The starting design is a 74-residue minibinder that lays two helices against its target, a DUF2200 domain-containing protein from the Terrabacteria group. All structures and outcomes described here are computed predictions, and none has been checked by experiment.

Target sequence: MANPKLLQMSFSRIYDAYVQKLARKGQSEQDLRTTITWLTGYSSTALQQQLDNQVSLTTFFTAMPQLNQNADKITGVICGVRVESITDPLMQRIRYLDKLVDELARGKDMAKILRA

Starting design: MRELTEEERERERQRKRALLEWLKGLARDTYKDYQRLKNELANTGDPEEAARLKKQIRVYAKKIDEFNEVIRSQ

On binder helix 1, A18, L19, W22, L23 and L26 cover a hydrophobic surface that includes target L6, M9, I14, Y18, L57, M91 and I94. Salt bridges flank this stretch, from R15 to target D88 and from D33 to target R24. On helix 2, F67 and V70 add nonpolar contacts, while E66 and E69 pair with target R13 and K5. Each design below is made from the best one so far, called the template. Residues belong to the binder unless marked as the target's.

## Design 1: R36M/V70I

R36, on helix 1, has no stable contact with the target, while V70, on helix 2, rests against target L6 and M9. According to the prediction, the R36M/V70I variant binds better than the starting design, and it becomes the template.

M36 lies against target R24, and I70 reaches target K5 as well as L6 and M9. Methionine removes a positive charge near an arginine, and isoleucine offers more nonpolar surface than valine. Either or both could account for the gain.

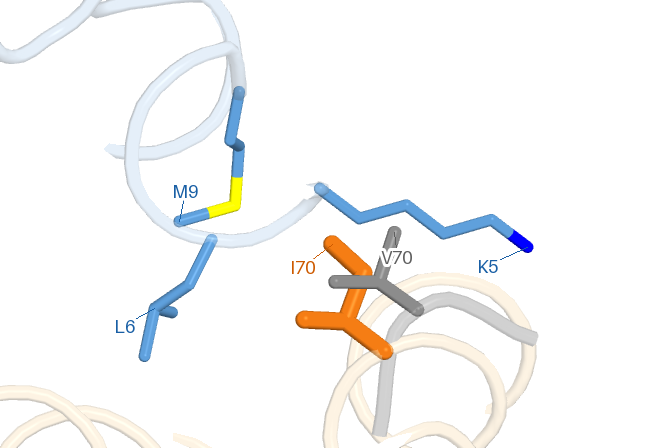
V70I beside target K5, L6 and M9, with the old side chain in gray, the new one in orange and target residues in blue. Only one of the repeated predictions is pictured each time, with dashes for its possible hydrogen bonds; the text counts only contacts that most of the models share.

## Design 2: R15N/K16T

On helix 1, R15 forms a salt bridge with target D88 and leans on target L90 and M91, while K16 only grazes target L6. The predicted affinity of R15N/K16T falls below that of the template, and the pair is dropped.

N15 hydrogen-bonds to target D88 and keeps M91 but not L90, and T16 remains marginal. A18 also loses target M91, and W22 exchanges a contact with target R95 for a hydrogen bond to target Y18. Both new residues favor helices less than those they replace, so together they may unsettle this segment.

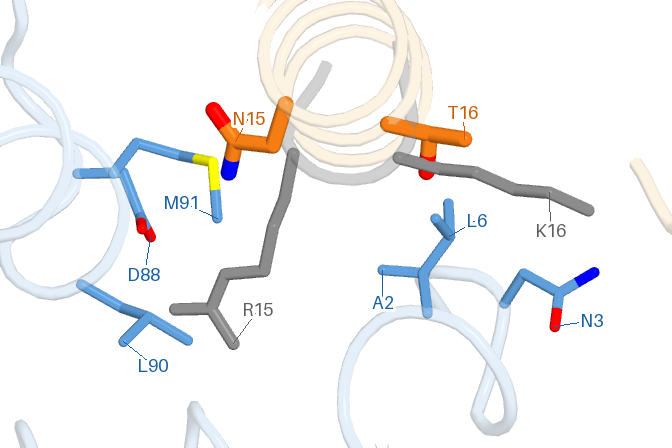
R15N/K16T with nearby target residues, including L6, D88, L90 and M91.

## Design 3: E69V

E69, on helix 2, forms a salt bridge with target K5. The E69V variant is expected to bind on par with the template, which is retained.

V69 makes no lasting contact, and I70 also loses target K5. The ion pair probably contributes little, as is common where water competes for surface charges.

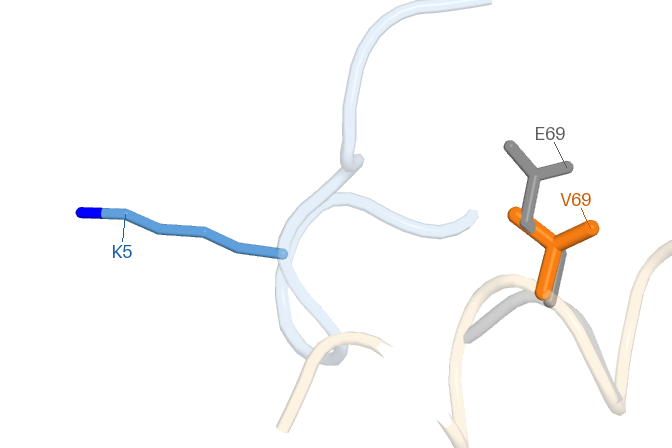
E69V and target K5.

## Design 4: R15F/L19P

R15 pairs with target D88 and touches target L90 and M91. One turn along helix 1, L19 sits against target L6 and M91. The prediction has R15F/L19P binding far worse than the template, and neither mutation is kept.

The binder can no longer be placed reliably, so no new contacts can be described. Proline lacks the backbone NH needed for helical hydrogen bonding and is the likelier cause, although its effect is not separated from that of F15.

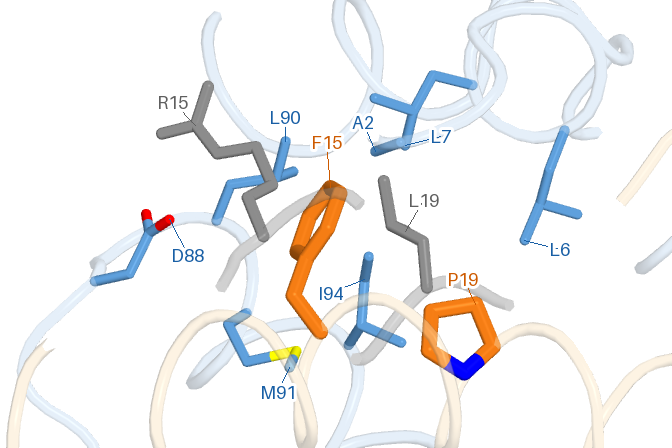
R15F/L19P with target residues including L6, D88, L90 and M91.

## Design 5: L26V

L26, in the middle of helix 1, contacts target I14, A17 and Y18. In computed affinity, L26V shows no real departure from the template, so leucine stays.

The shorter valine only brushes target I14 and A17, while distant Q74 gains a hydrogen bond to target N3. The full reach of leucine appears to be dispensable.

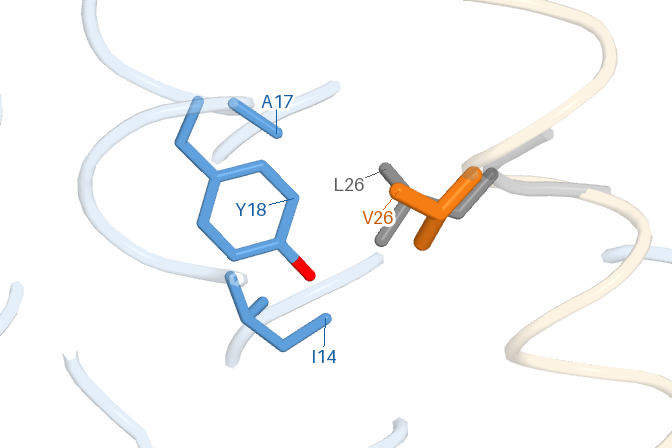
L26V beside target I14, A17 and Y18.

## Design 6: K63I

K63, on helix 2, lies against target A17. The K63I variant is expected to bind far more strongly than the template and takes its place.

I63 touches the same alanine, so the gain does not come from a new partner. A plausible explanation is that covering a methyl group with lysine partly withdraws a charge from water, whereas isoleucine covers it with hydrocarbon alone.

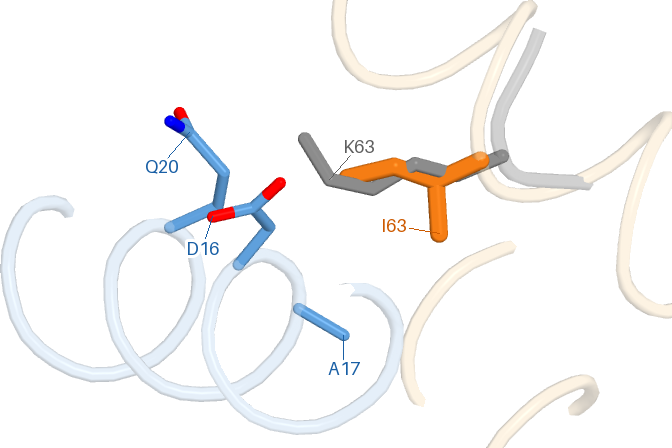
K63I with target D16, A17 and Q20.

## Design 7: Y60T

Y60, on helix 2, rests on target Q20 and hydrogen-bonds to its backbone. According to the prediction, Y60T binds much as the template does, and it is not adopted.

Threonine scarcely reaches target Q20, and the hydrogen bond is gone. Water may satisfy that backbone group about as well as tyrosine does.

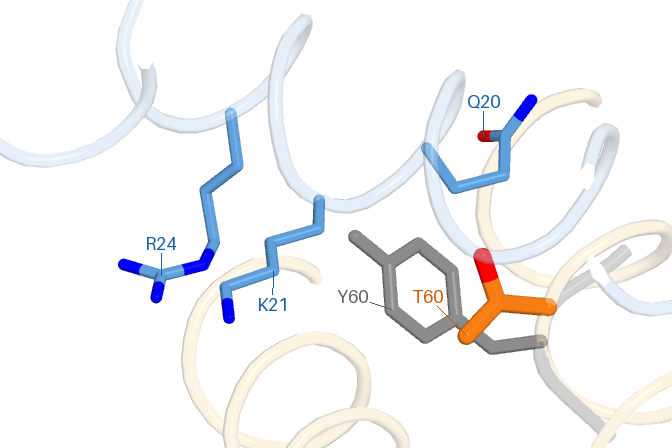
Y60T with target Q20, K21 and R24.

## Design 8: D33A

D33, on helix 1, lies against target R24 and forms a salt bridge with it. Predicted affinity for D33A drops far below the template's, so aspartate is kept.

Alanine makes only glancing contact with target R24. The size of the loss suggests that this arginine, held close to the binder, needs a compensating charge. Compare E69V: two salt bridges in one interface can differ greatly in value.

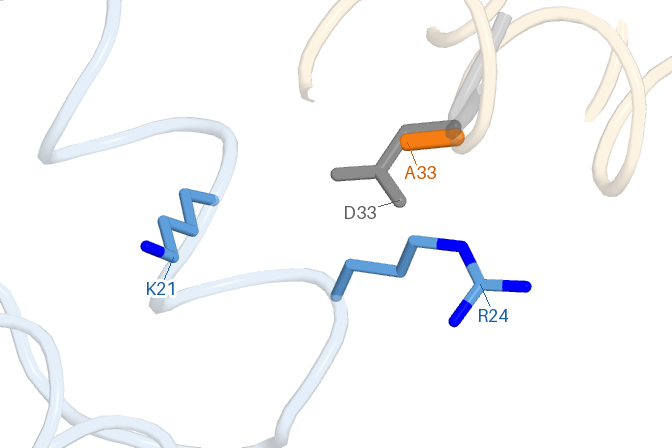
D33A with target K21 and R24.

## Design 9: A18V

A18, on helix 1, sets its methyl group against target M91. The A18V variant is expected to show much weaker binding than the template and is discarded.

V18 keeps target M91 and adds packing and a backbone hydrogen bond with target R95. Elsewhere, R15 shifts from target L90 to M91 and W22 gains target D98, but V59 and I63 lose target Q20 and A17, respectively. The branched side chain may act as a wedge, gaining local contacts while tilting helix 2 away.

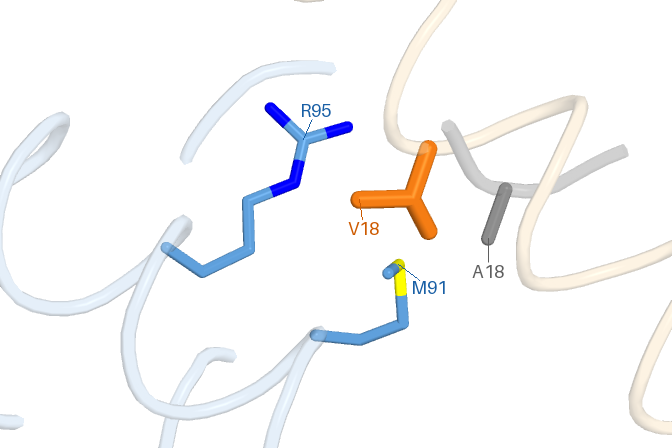
A18V beside target M91 and R95.

## Design 10: W22F

W22, on helix 1, sits among target I14, L57, I94 and R95. The prediction has W22F binding better than the template, and the mutation is carried forward.

F22 keeps these partners and adds target D98, while L26 gains contact with target A17 and Y18. The smaller ring probably fits this largely nonpolar pocket more comfortably, letting the next helical turn settle closer.

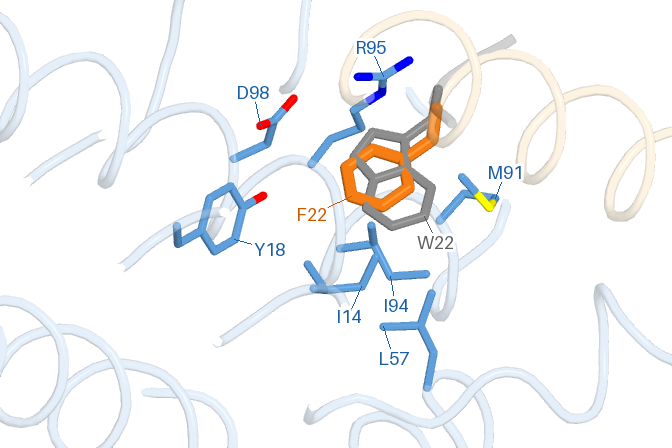
W22F among target residues including I14, L57, I94, R95 and D98.

## Design 11: R11S

R11, early in helix 1, has no persistent target contact. The modelled affinity of R11S is about level with the template's, and arginine stays.

Serine finds no partner either, which suggests that the position lies outside the working interface.

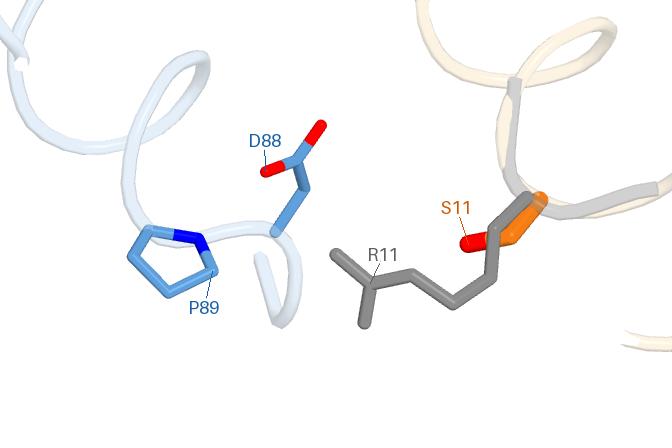
R11S with target D88 and P89.

## Design 12: M36E/Q56R

In the current template, M36 on helix 1 only skims target R24, and Q56 on helix 2 only skims target Q20. M36E/Q56R is expected to bind on par with the template and is not taken up.

E36 forms a salt bridge with target R24, R56 lightly touches target Q20 and A23, and Q74 gains packing with target N3. Because D33 already pairs with that arginine, another acid may add little, although the two mutations could also offset each other.

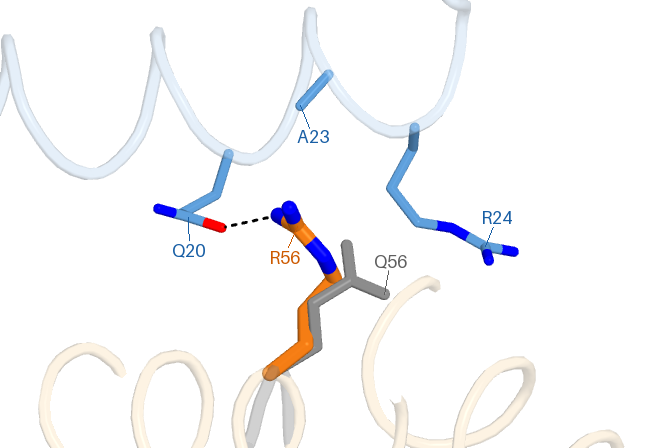
Q56R with target Q20, A23 and R24.

## Design 13: Q74A

Q74, the nonhelical final residue, hydrogen-bonds to the backbone of target N3 and touches target L6. According to the prediction, Q74A binds about as well as the template, which stands.

Alanine retains only a faint contact with target N3. Chain ends tend to be mobile, so the lost interactions may have been worth little.

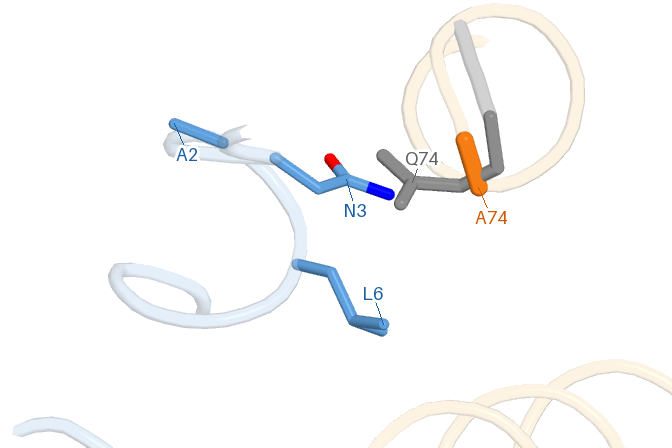
Q74A with target A2, N3 and L6.

## Design 14: L26Y

L26 lies against target I14, A17 and Y18, one turn from F22. Computed affinity for L26Y declines steeply from the template's, and the mutation is rejected.

Tyrosine touches the same residues, but F67 on the neighboring helix loses target R13 and A17. Since valine is tolerated here, the likely problem is a large, polar-tipped ring crowding the space that the two helices share.

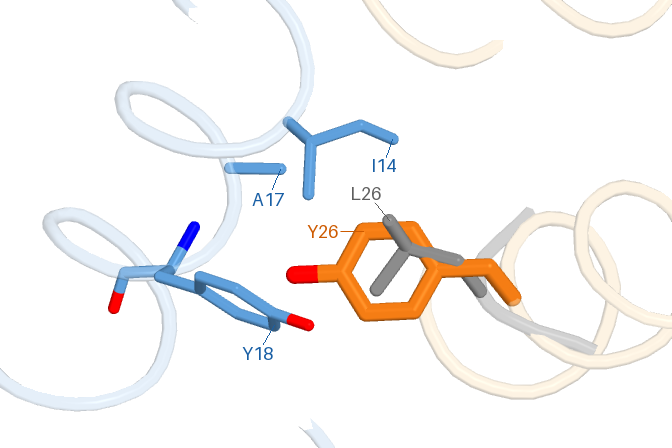
L26Y beside target I14, A17 and Y18.

## Design 15: R15T

R15 forms its salt bridge with target D88 and rests on target L90. The R15T variant is expected to roughly match the template in binding, so arginine is retained.

T15 hydrogen-bonds to target D88, and S73 gains a backbone hydrogen bond with target N3. The salt bridge thus seems replaceable, and its loss alone is unlikely to explain R15N/K16T, although that design used an earlier template.

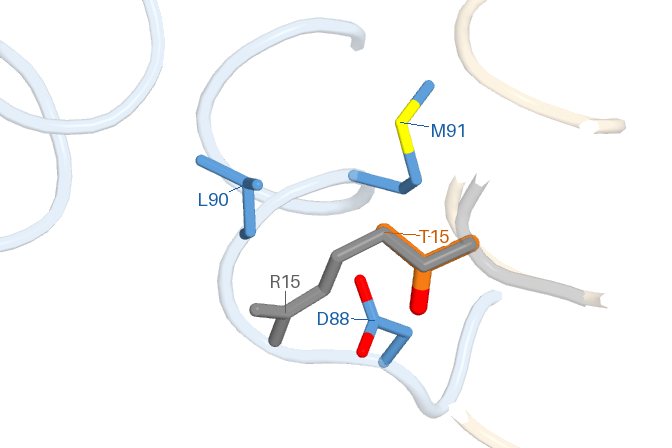
R15T with target D88, L90 and M91.

## Design 16: L26V

L26V is now made in a template carrying I63 and F22, where L26 contacts target I14, A17 and Y18. The prediction shows no appreciable difference in binding, and the template is unchanged.

V26 packs only against target I14. Taken with L26Y, this suggests that the site accepts spare room more readily than extra bulk.

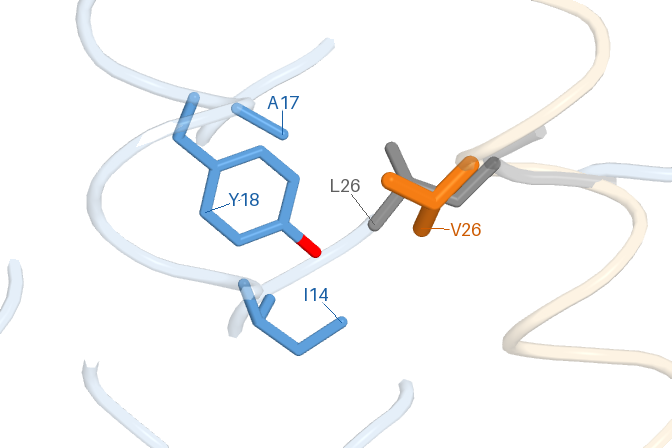
L26V with target I14, A17 and Y18.

## Design 17: L23V

L23, on helix 1, contacts target M9. The predicted affinity of L23V stays close to the template's, and leucine is kept.

Valine still reaches target M9, though L26 loses target A17. A smaller aliphatic side chain apparently suffices against the flexible methionine.

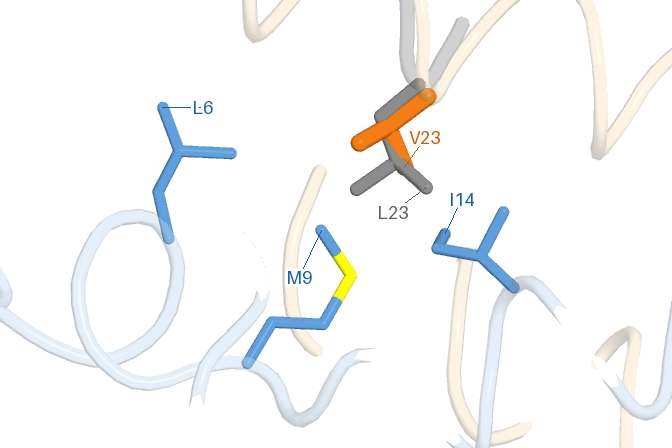
L23V with target L6, M9 and I14.

## Design 18: E66K

E66, on helix 2, forms a salt bridge with target R13. The E66K variant is expected to bind about as strongly as the template and is not carried forward.

K66 lies against target R13, bringing like charges close together. The contacts do not explain why this is tolerated, though water may screen the repulsion.

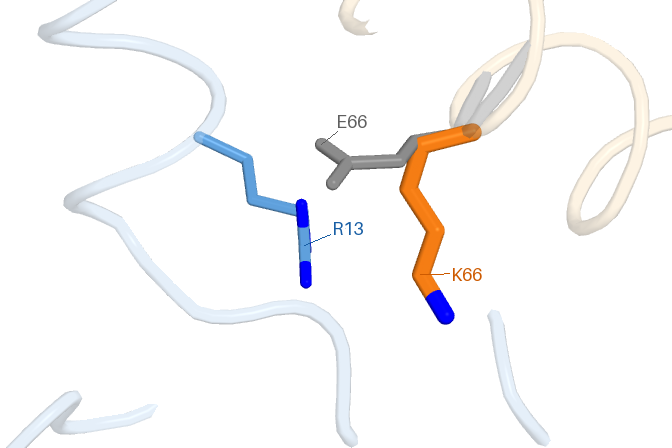
E66K and target R13.

## Design 19: E21W/F67W

E21, on helix 1, hardly reaches target R95, while F67, on helix 2, covers target R13, I14 and A17. According to the prediction, E21W/F67W binds worse than the template, and both mutations are dropped.

W21 hydrogen-bonds to the backbone of target C79, and W67 keeps the partners of phenylalanine. R15 and M36 gain packing with target D88 and R24, respectively, but L26 loses target A17 and Y18, and L37 loses target R24. Crowding between positions 67 and 26 would fit the result, but W21 may also contribute.

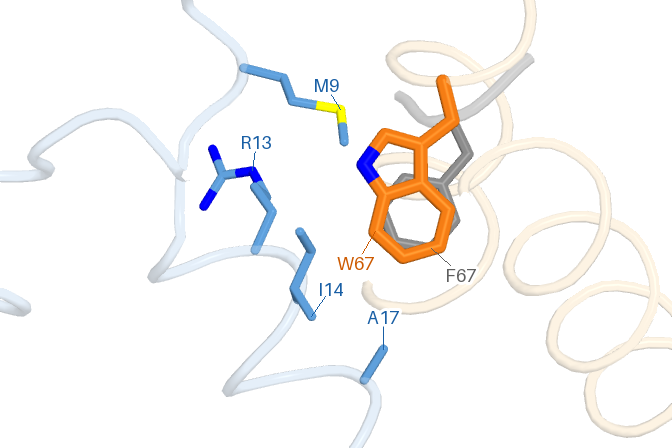
F67W with target M9, R13, I14 and A17.

## The final design and what the target favors

The best design is design 10, which carries W22F/R36M/K63I/V70I. It is predicted to bind far better than the starting design, with a confidently modelled interface.

Final design: MRELTEEERERERQRKRALLEFLKGLARDTYKDYQMLKNELANTGDPEEAARLKKQIRVYAKIIDEFNEIIRSQ

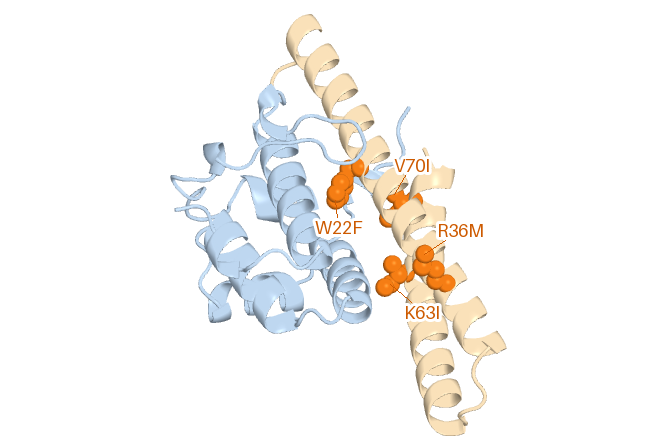
The final complex, with the target in pale blue, the binder in pale orange and side chains that differ from the start as orange spheres.

The predictions favor a closely fitted hydrophobic core shared between the helices. The clearest preferences are isoleucine over lysine at position 63, against target A17, and phenylalanine over tryptophan at 22, among target I14, L57 and I94. L19, F67 and I70 extend this core, and leucine or valine serves at 23 and 26. M36 and I70 are favored as a pair, with their separate contributions unknown.

Among polar contacts, the predictions most strongly favor keeping aspartate at 33, opposite target R24. The salt bridges from 15, 66 and 69 and the hydrogen bonds from 60 and 74 each appear dispensable when removed singly.

The main thing to avoid is extra bulk where the fit is already close: the predictions favor alanine over valine at 18 and an aliphatic residue over tyrosine at 26. With less certainty, because the evidence comes from paired mutations, they also argue against tryptophans at 21 and 67 and against poor helix formers, especially proline, in the stretch from 15 to 19.